# Editing a minibinder against acyl-coenzyme A thioesterase THEM4

The binder covers a patch of β-sheet, its neighbouring loops and the N-terminal segment of acyl-coenzyme A thioesterase THEM4 from Chloroflexota. This surface mixes nonpolar and acidic side chains with exposed backbone.

Target sequence: MALIPEFLDESLPAINADSTDHGCFGCGDGNPHGLRLRFRPYPAGGVWGRFVPSELHQGYLSMTHGGITATILDEAMSWAITNAGDIGVTARMTLSFRNPAHVGESLVVLADVQQRRGRLIDAAATLYRERDGAIIAQAEGRFMRVTQEQAAAWAVAYAADTPDSVFGRAATRNASS

Starting binder, 79 residues: MAKVKDLKQIDDKVYEVELNDNARLMISKARDENGKKLYIGFIKLSSGNVIFLQGLGIPAVEKLEDAQELIDEAIKVIN

Co-folded model of the target and the binder:
Amino acid sequence: MALIPEFLDESLPAINADSTDHGCFGCGDGNPHGLRLRFRPYPAGGVWGRFVPSELHQGYLSMTHGGITATILDEAMSWAITNAGDIGVTARMTLSFRNPAHVGESLVVLADVQQRRGRLIDAAATLYRERDGAIIAQAEGRFMRVTQEQAAAWAVAYAADTPDSVFGRAATRNASS
Amino acid sequence: MAKVKDLKQIDDKVYEVELNDNARLMISKARDENGKKLYIGFIKLSSGNVIFLQGLGIPAVEKLEDAQELIDEAIKVIN
């Protein structure tokens, strides 16, 4: 029996709603094969997202490909970092697969920043099956904050029309620090 | 030992309590498929990993004052 936490409220705008006009496989609207992931804040400063795999995401028959699972976890950690004010790129990711995710099952990812040390940013994410709370996979990631020059370039490329977006604010902050 | 009276409400939907230096229990307002209001628990570890008590077979409670059951089960999970 599905027990749905009330903080999982899709009626609220996603933190990345103004940052989708691009070809990213994880969250871009310009990628016809992309996952179009959307993330929202949850209590204690993390982010959450929901995804229902289709047959287009399968590996073995009826099972979601492990690479799709990895993409969901990586994207969630990246948006947790962005929501916390930094722009980072994945340097290392360690995954533990716990249970299979089947096509058609509603999945929820939770992600949080764990610590910052200079330009290194550690984050963690958990993907679970909404129906019964079973853990599908867990990830720990190490991200490298982009350079000031790169943050400035990405502010122009992705946020020129949306400087007050979550991405725009993080990119502007990192371009000047 | 964590008790119901130690719960802090961190927003309109979620409460939390420390279990030890490495774990806290989050208790969230939730709904079942029929819209019935319940409270569920999930453990957040210092590693960042999350464990839903439902995924371990530990049922939701109907009232917040009954959350000691979730706290006691969470303590067993983390030993």

Every complex here is a model, and every binding outcome is computed rather than measured. Each trial edits the binder and is compared with the baseline, the best design up to that point.

## Trial 1

Q: Binder Asn49, in strand 5, rests against target Gln138. What does p.Asn49Leu do?

A: It ranks higher and becomes the baseline. Leucine keeps target Gln138 and also reaches Ala124 and Glu140. Its nonpolar branches probably cover the alanine and the carbon stems of the polar side chains better than an amide does.

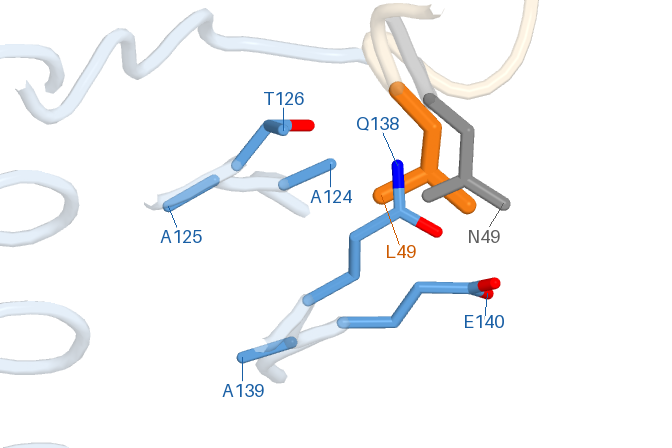
The p.Asn49Leu edit, with the old side chain gray, the new one orange, and target residues including Ala124, Gln138 and Glu140 blue. Dashes in these pictures mark polar contacts in a single prediction; only those that persist from model to model count as bonds in the text.

## Trial 2

Q: Binder Met26, in strand 3, grazes target Ala44. How does p.Met26Phe fare?

A: It ranks about the same, so the baseline stays. The ring sits against target Ala44, but binder Ile10 loses that contact and binder Val50 loses a backbone hydrogen bond to target Gln138. Gains and losses may cancel.

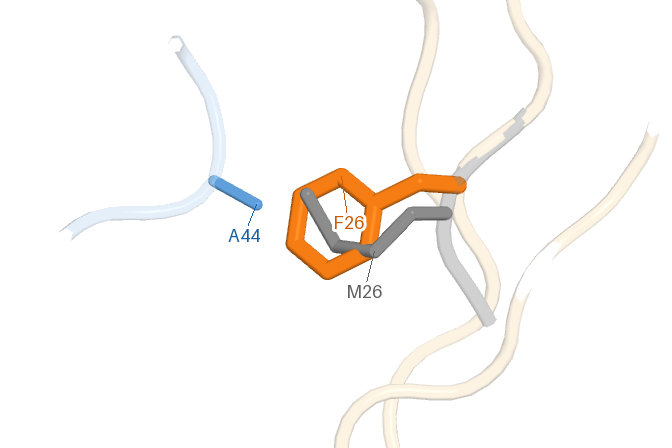
The p.Met26Phe edit beside target Ala44.

## Trial 3

Q: What follows from p.Ala30Lys, p.Arg31Trp and p.Gln54Lys together? Binder Ala30 skims target Ile4 through Glu6. Binder Arg31 pairs backbones with target Ile4 and forms a salt bridge with Glu6, while binder Gln54 meets target Met1, Leu3 and Asp132.

A: The variant ranks far lower and is dropped. It cannot be placed reliably on the target. Removing the salt bridge may contribute, but no edit can be singled out.

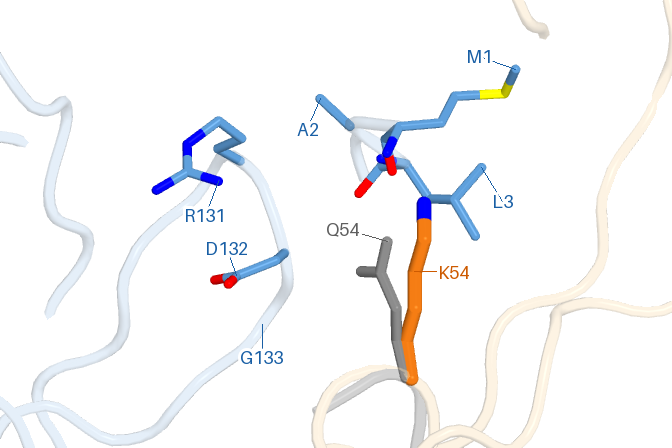
The p.Gln54Lys edit, overlaid on the earlier design's pose, near target Met1, Leu3 and Asp132.

## Trial 4

Q: Binder Leu49 touches target Ala124, Gln138 and Glu140. How does its isomer compare, through p.Leu49Ile?

A: Isoleucine underperforms in silico, and leucine stays. The new side chain retains only target Gln138, whose hydrogen bond to the backbone of binder Val50 disappears. Branching nearer the backbone probably limits its reach.

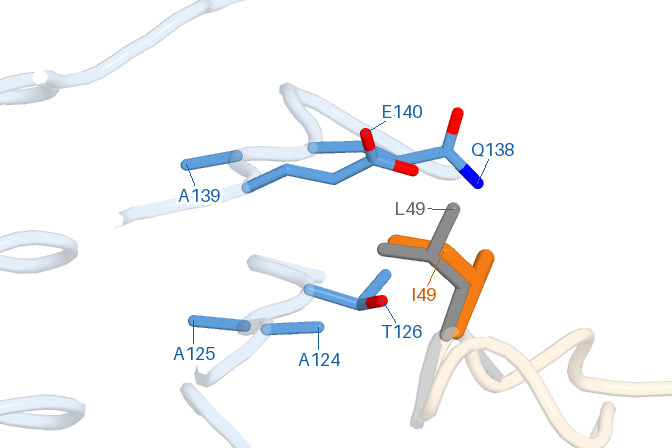
The p.Leu49Ile edit with target Ala124, Gln138 and Glu140.

## Trial 5

Q: What about p.Leu49Met, replacing the same leucine against target Ala124, Gln138 and Glu140?

A: This edit is expected to hurt and is not kept. Methionine reaches target Gln138 and Glu140 but misses Ala124. Since isoleucine and methionine are both nonpolar, leucine's advantage seems to lie in its shape.

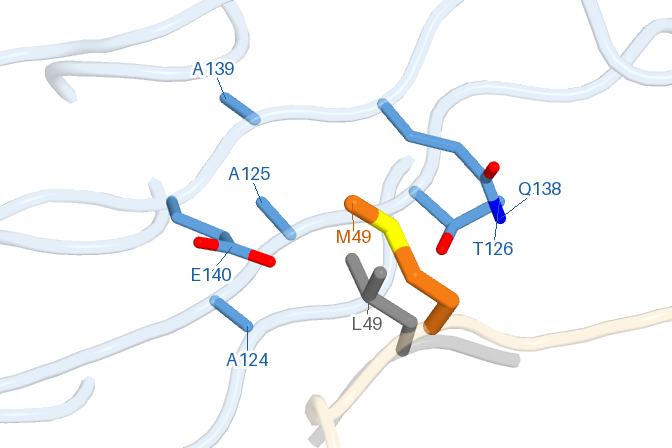
The p.Leu49Met edit with target Ala124, Gln138 and Glu140.

## Trial 6

Q: Binder Val50, in strand 5, touches target Leu110, and its backbone hydrogen-bonds to target Thr126 and Gln138. What does p.Val50Leu change?

A: It outperforms the baseline in silico and is carried forward. Leucine keeps those interactions and also leans on target Thr126, while binder Phe42 gains target Pro5 and Tyr128. Fuller packing may outweigh the losses, which include binder Leu49's contact with target Ala124.

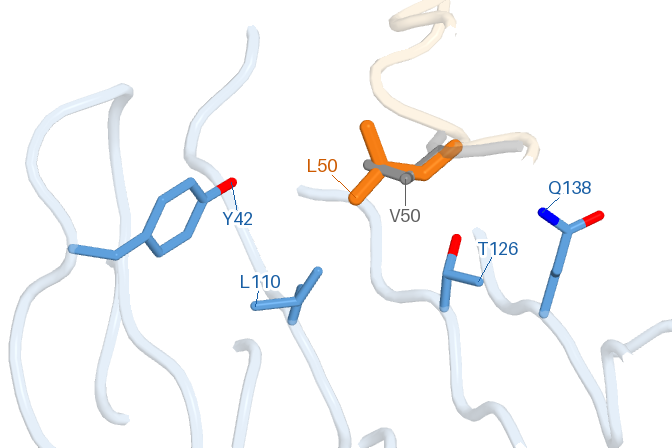
The p.Val50Leu edit among target Tyr42, Leu110, Thr126 and Gln138.

## Trial 7

Q: How do p.Glu33Asp, p.Gly48Asn and p.Leu49Val fare together? Binder Glu33, in a loop, contacts target Met1 and Ala2. Binder Gly48 brushes target Asp112, Gln114 and Ala124, and binder Leu49 touches target Gln138 and Glu140.

A: They rank far lower and are discarded. No dependable bound arrangement emerges. Valine may share isoleucine's limited reach, though the other edits could matter as much.

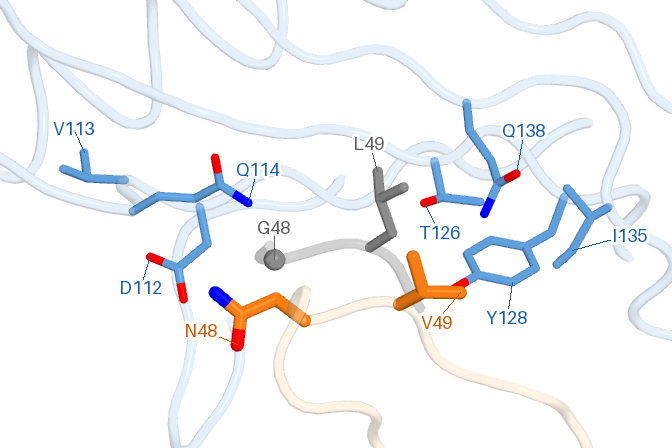
The p.Leu49Val and p.Gly48Asn edits near target Asp112, Gln114, Thr126 and Gln138.

## Trial 8

Q: Binder Phe42, in strand 4, lies against target Pro5, Phe7 and Tyr128, while binder Ala30 and Ala60 graze the target's N-terminal segment. What comes of p.Ala30Glu, p.Phe42Met and p.Ala60Lys?

A: The set underperforms by a wide margin in silico, leaving the baseline unchanged. Its placement is too uncertain to read contacts from. Losing the ring and adding charges near nonpolar target residues are both plausible causes.

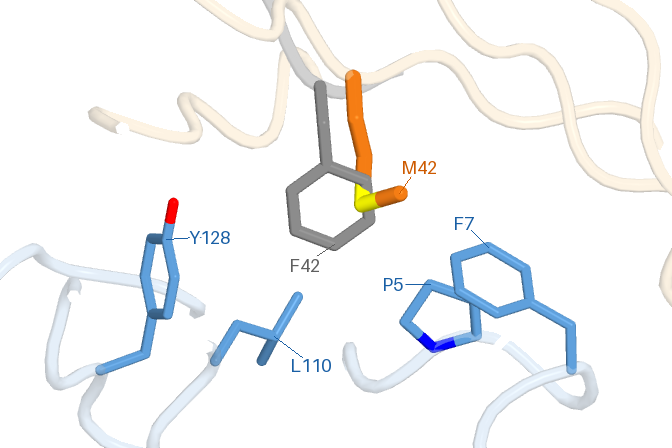
The p.Phe42Met edit among target Pro5, Phe7, Leu110 and Tyr128.

## Trial 9

Q: What if p.Phe42Met comes with p.Arg31Leu and p.Asp32Met? Binder Arg31 bonds to target Ile4 and Glu6, binder Asp32 touches target Met1, and binder Phe42 meets target Pro5, Phe7 and Tyr128.

A: This combination is expected to hurt greatly and is set aside. The model offers no trustworthy placement. It removes both a salt bridge and an aromatic ring, whose separate costs are unknown.

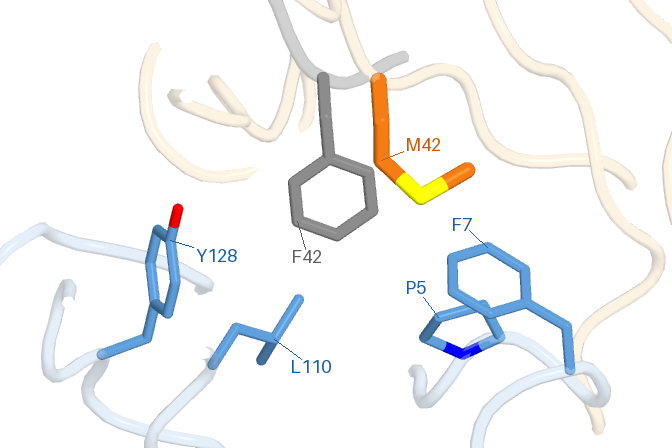
The p.Phe42Met edit facing target Pro5, Phe7, Leu110 and Tyr128.

## Trial 10

Q: What is the effect of p.Glu33Lys, p.Ile40Leu and p.Phe42Ile? Binder Glu33 contacts target Met1 and Ala2, binder Ile40 covers target Leu3 and Pro5, and binder Phe42 spans target Pro5, Phe7 and Tyr128.

A: The variant ranks lower and is not adopted. Binder Leu40 preserves isoleucine's contacts, but Lys33 finds no stable partner and Ile42 keeps only target Phe7. Binder Arg31 also loses its backbone pairing with target Ile4. Together, the edits appear to loosen the modelled hold on the N-terminal segment.

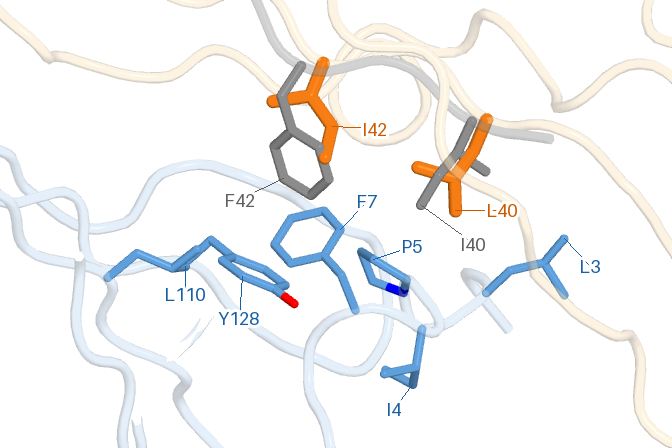
The p.Phe42Ile and p.Ile40Leu edits with target Leu3, Pro5, Phe7 and Tyr128.

## Trial 11

Q: How do p.Met26Phe, p.Leu50Val and p.Phe52Pro combine? Binder Met26 now touches target Phe7 and Tyr42, binder Leu50 meets target Leu110, Thr126 and Gln138, and binder Phe52, in strand 5, rests on target Tyr128 and Gly133.

A: They rank higher, and all three enter the baseline. Binder Phe26 adds target Ala44, binder Pro52 adds target Ile135, and the restored valine keeps the backbone hydrogen bonds. Binder Lys44 gains hydrogen bonds to target Tyr42 and Gly45.

Proline's compact, rigid ring may suit this spot. It is a tempting explanation, since phenylalanine alone is neutral in trial 2 and valine trails leucine in trial 6, but the edits may depend on one another.

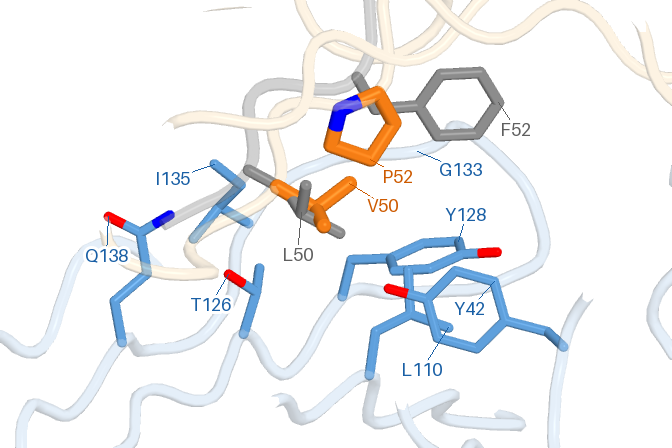
The p.Leu50Val and p.Phe52Pro edits with target Leu110, Thr126, Tyr128, Gly133 and Ile135.

## Trial 12

Q: Binder Lys13 touches target Glu6, binder Phe42 contacts target Phe7 and Tyr128, and binder Ala60 skims target Leu3. What happens with p.Lys13Arg, p.Phe42Glu and p.Ala60Lys?

A: The design underperforms in silico and is dropped. Binder Arg13 adds target Phe7, and binder Lys60 settles against target Leu3. Binder Glu42 hydrogen-bonds to target Tyr42 but gives up the ring's contacts, and binder Phe26 loses target Phe7 and Tyr42. A charge may disrupt this aromatic cluster, though that edit is not tested alone.

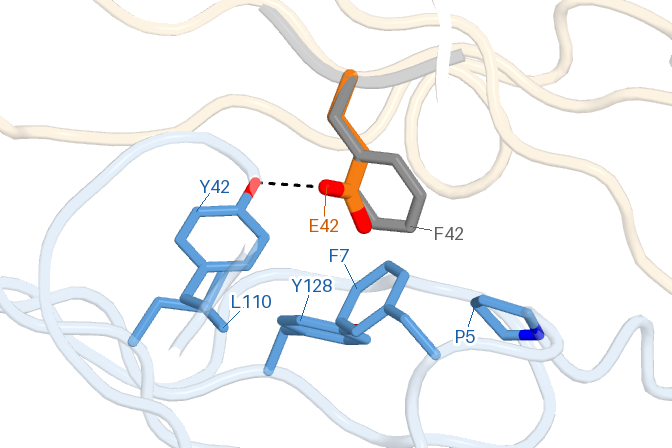
The p.Phe42Glu edit among target Phe7, Tyr42 and Tyr128.

## Trial 13

Q: Binder Gly48, in strand 5, makes only glancing contact with target Asp112 and Ala124. What does p.Gly48Trp do?

A: It is expected to hurt, so glycine remains. Tryptophan lies against target Asp112 and Gln114, but binder Lys44 loses its packing against target Asp112 and its hydrogen bond to Gly45. The bulky ring probably crowds the lysine.

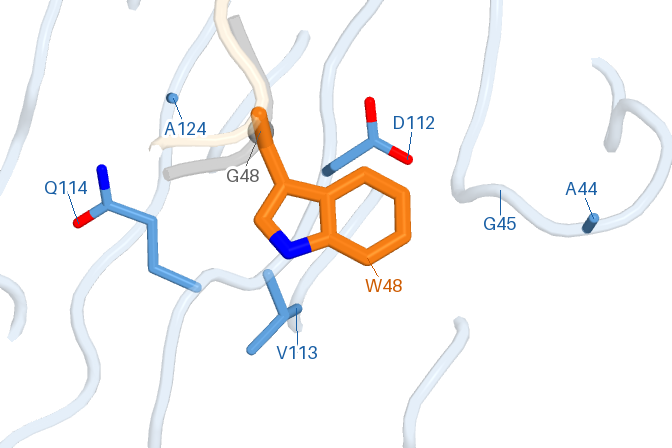
The p.Gly48Trp edit near target Gly45, Asp112 and Gln114.

## Trial 14

Q: Binder Ile10, in strand 1, sits against target Pro43. Where does p.Ile10His rank?

A: It ranks lower, and isoleucine stays. Histidine touches both target Pro43 and Ala44, while binder Lys44 again loses its hydrogen bond to the backbone of target Gly45. That loss, or greater polarity beside nonpolar residues, may be responsible.

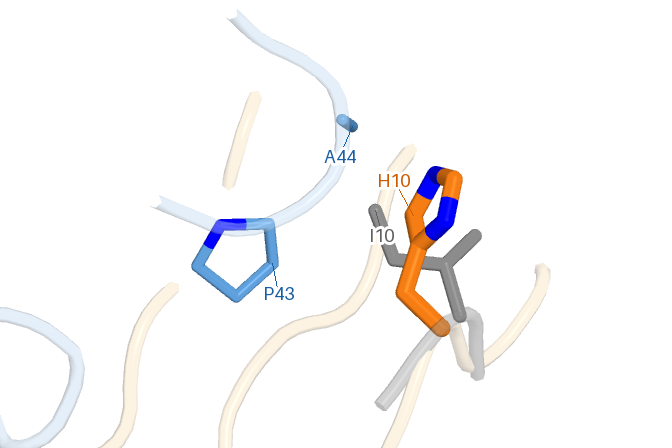
The p.Ile10His edit beside target Pro43 and Ala44.

## Trial 15

Q: Binder Val14, in strand 2, also touches target Pro43. How does p.Val14Ile compare?

A: It performs about equally in silico and is not retained. The longer side chain keeps target Pro43 and reaches Phe7, an extra contact that apparently adds little.

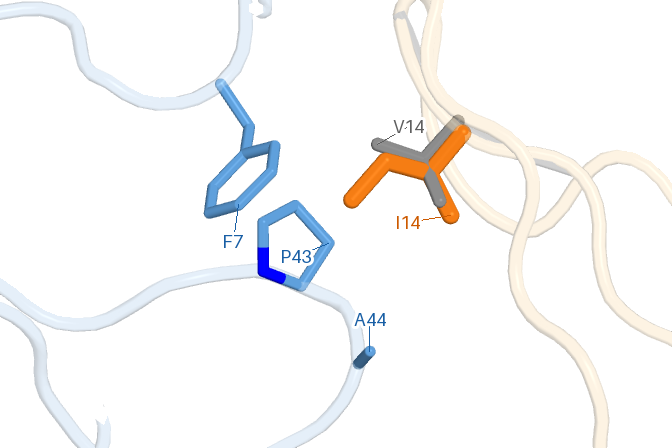
The p.Val14Ile edit with target Phe7, Pro43 and Ala44.

## Trial 16

Q: What results from p.Asp11Leu, p.Ser28Asn and p.Ala30Tyr? Binder Asp11 contacts target Pro43, binder Ser28 meets target Phe7, and binder Ala30 brushes target Ile4 through Glu6.

A: The variant ranks far lower and is discarded. Its position on the target is unresolved. Larger side chains on strand 3 might obstruct pairing with the target's N-terminal segment, but there are no contacts to confirm this.

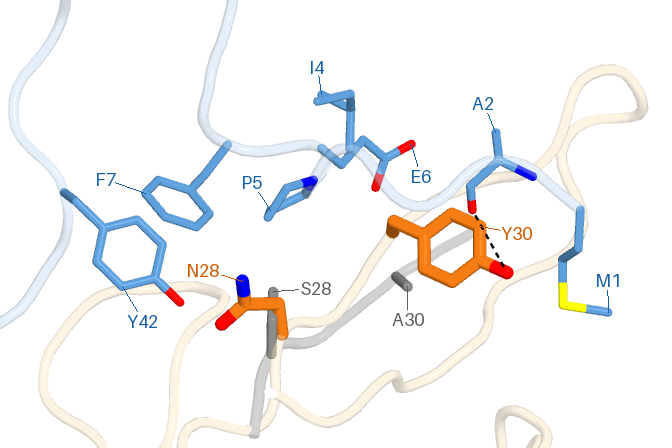
The p.Ala30Tyr and p.Ser28Asn edits along target Ile4, Pro5, Glu6 and Phe7.

## Trial 17

Q: Binder Asp11, in strand 1, leans on target Pro43. What does p.Asp11Gly change?

A: The ranking is essentially unchanged, and the baseline stands. Glycine scarcely reaches target Pro43, but binder Ile10 gains target Ala44 and binder Ser28 hydrogen-bonds to the backbone of target Phe7. These gains may compensate, or the aspartate may contribute little.

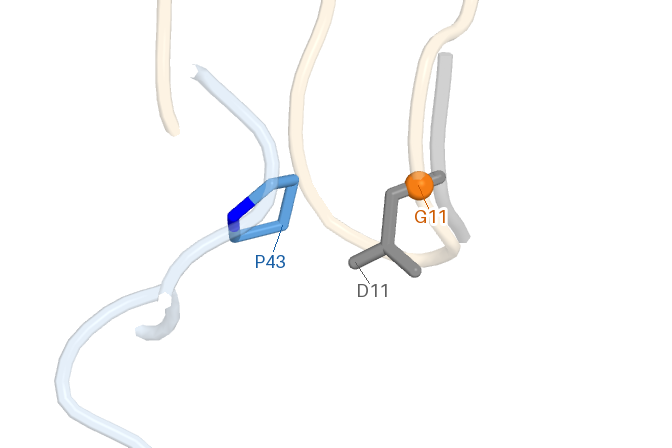
The p.Asp11Gly edit beside target Pro43.

## What this target wants from a binder

The best design comes from trial 11 and ranks far higher than the start, with a confidently predicted interface. It carries p.Met26Phe, p.Asn49Leu and p.Phe52Pro, with position 50 back at valine.

Final binder: MAKVKDLKQIDDKVYEVELNDNARLFISKARDENGKKLYIGFIKLSSGLVIPLQGLGIPAVEKLEDAQELIDEAIKVIN

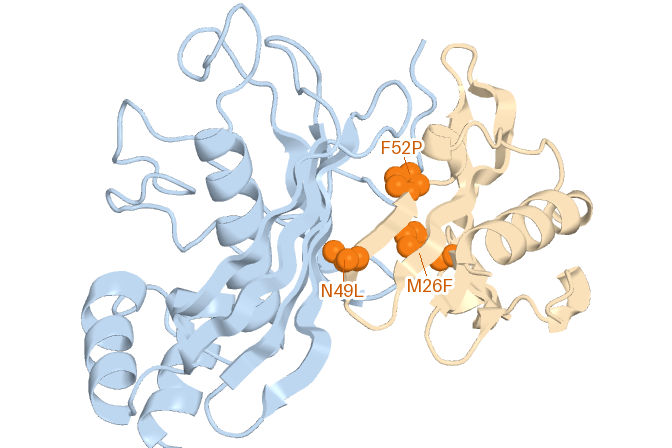
The final complex, with the target pale blue, the binder pale orange and side chains that differ from the start as orange spheres.

Along binder strand 5, the predictions favor well-fitted nonpolar side chains. Leucine at 49, facing target Ala124 and Gln138, outranks asparagine, isoleucine and methionine. Position 50 takes valine or leucine against target Leu110, with its backbone bonded to target Thr126 and Gln138. Binder Pro52, against target Tyr128 and Ile135, is favored in the company of binder Phe26 and Val50.

Around target Phe7, the favored design has aromatic rings at binder positions 26 and 42. It also keeps binder Lys29 and Arg31 paired with the target's N-terminal backbone, and positive charges at binder positions 31 and 44 opposite target Glu6 and Asp112, respectively.

The predictions disfavor tryptophan at binder position 48 and histidine at 10, both of which add contacts while disturbing binder Lys44. They also caution against enlarging binder Ala30 or replacing Arg31 or Phe42, although that evidence comes only from combined edits.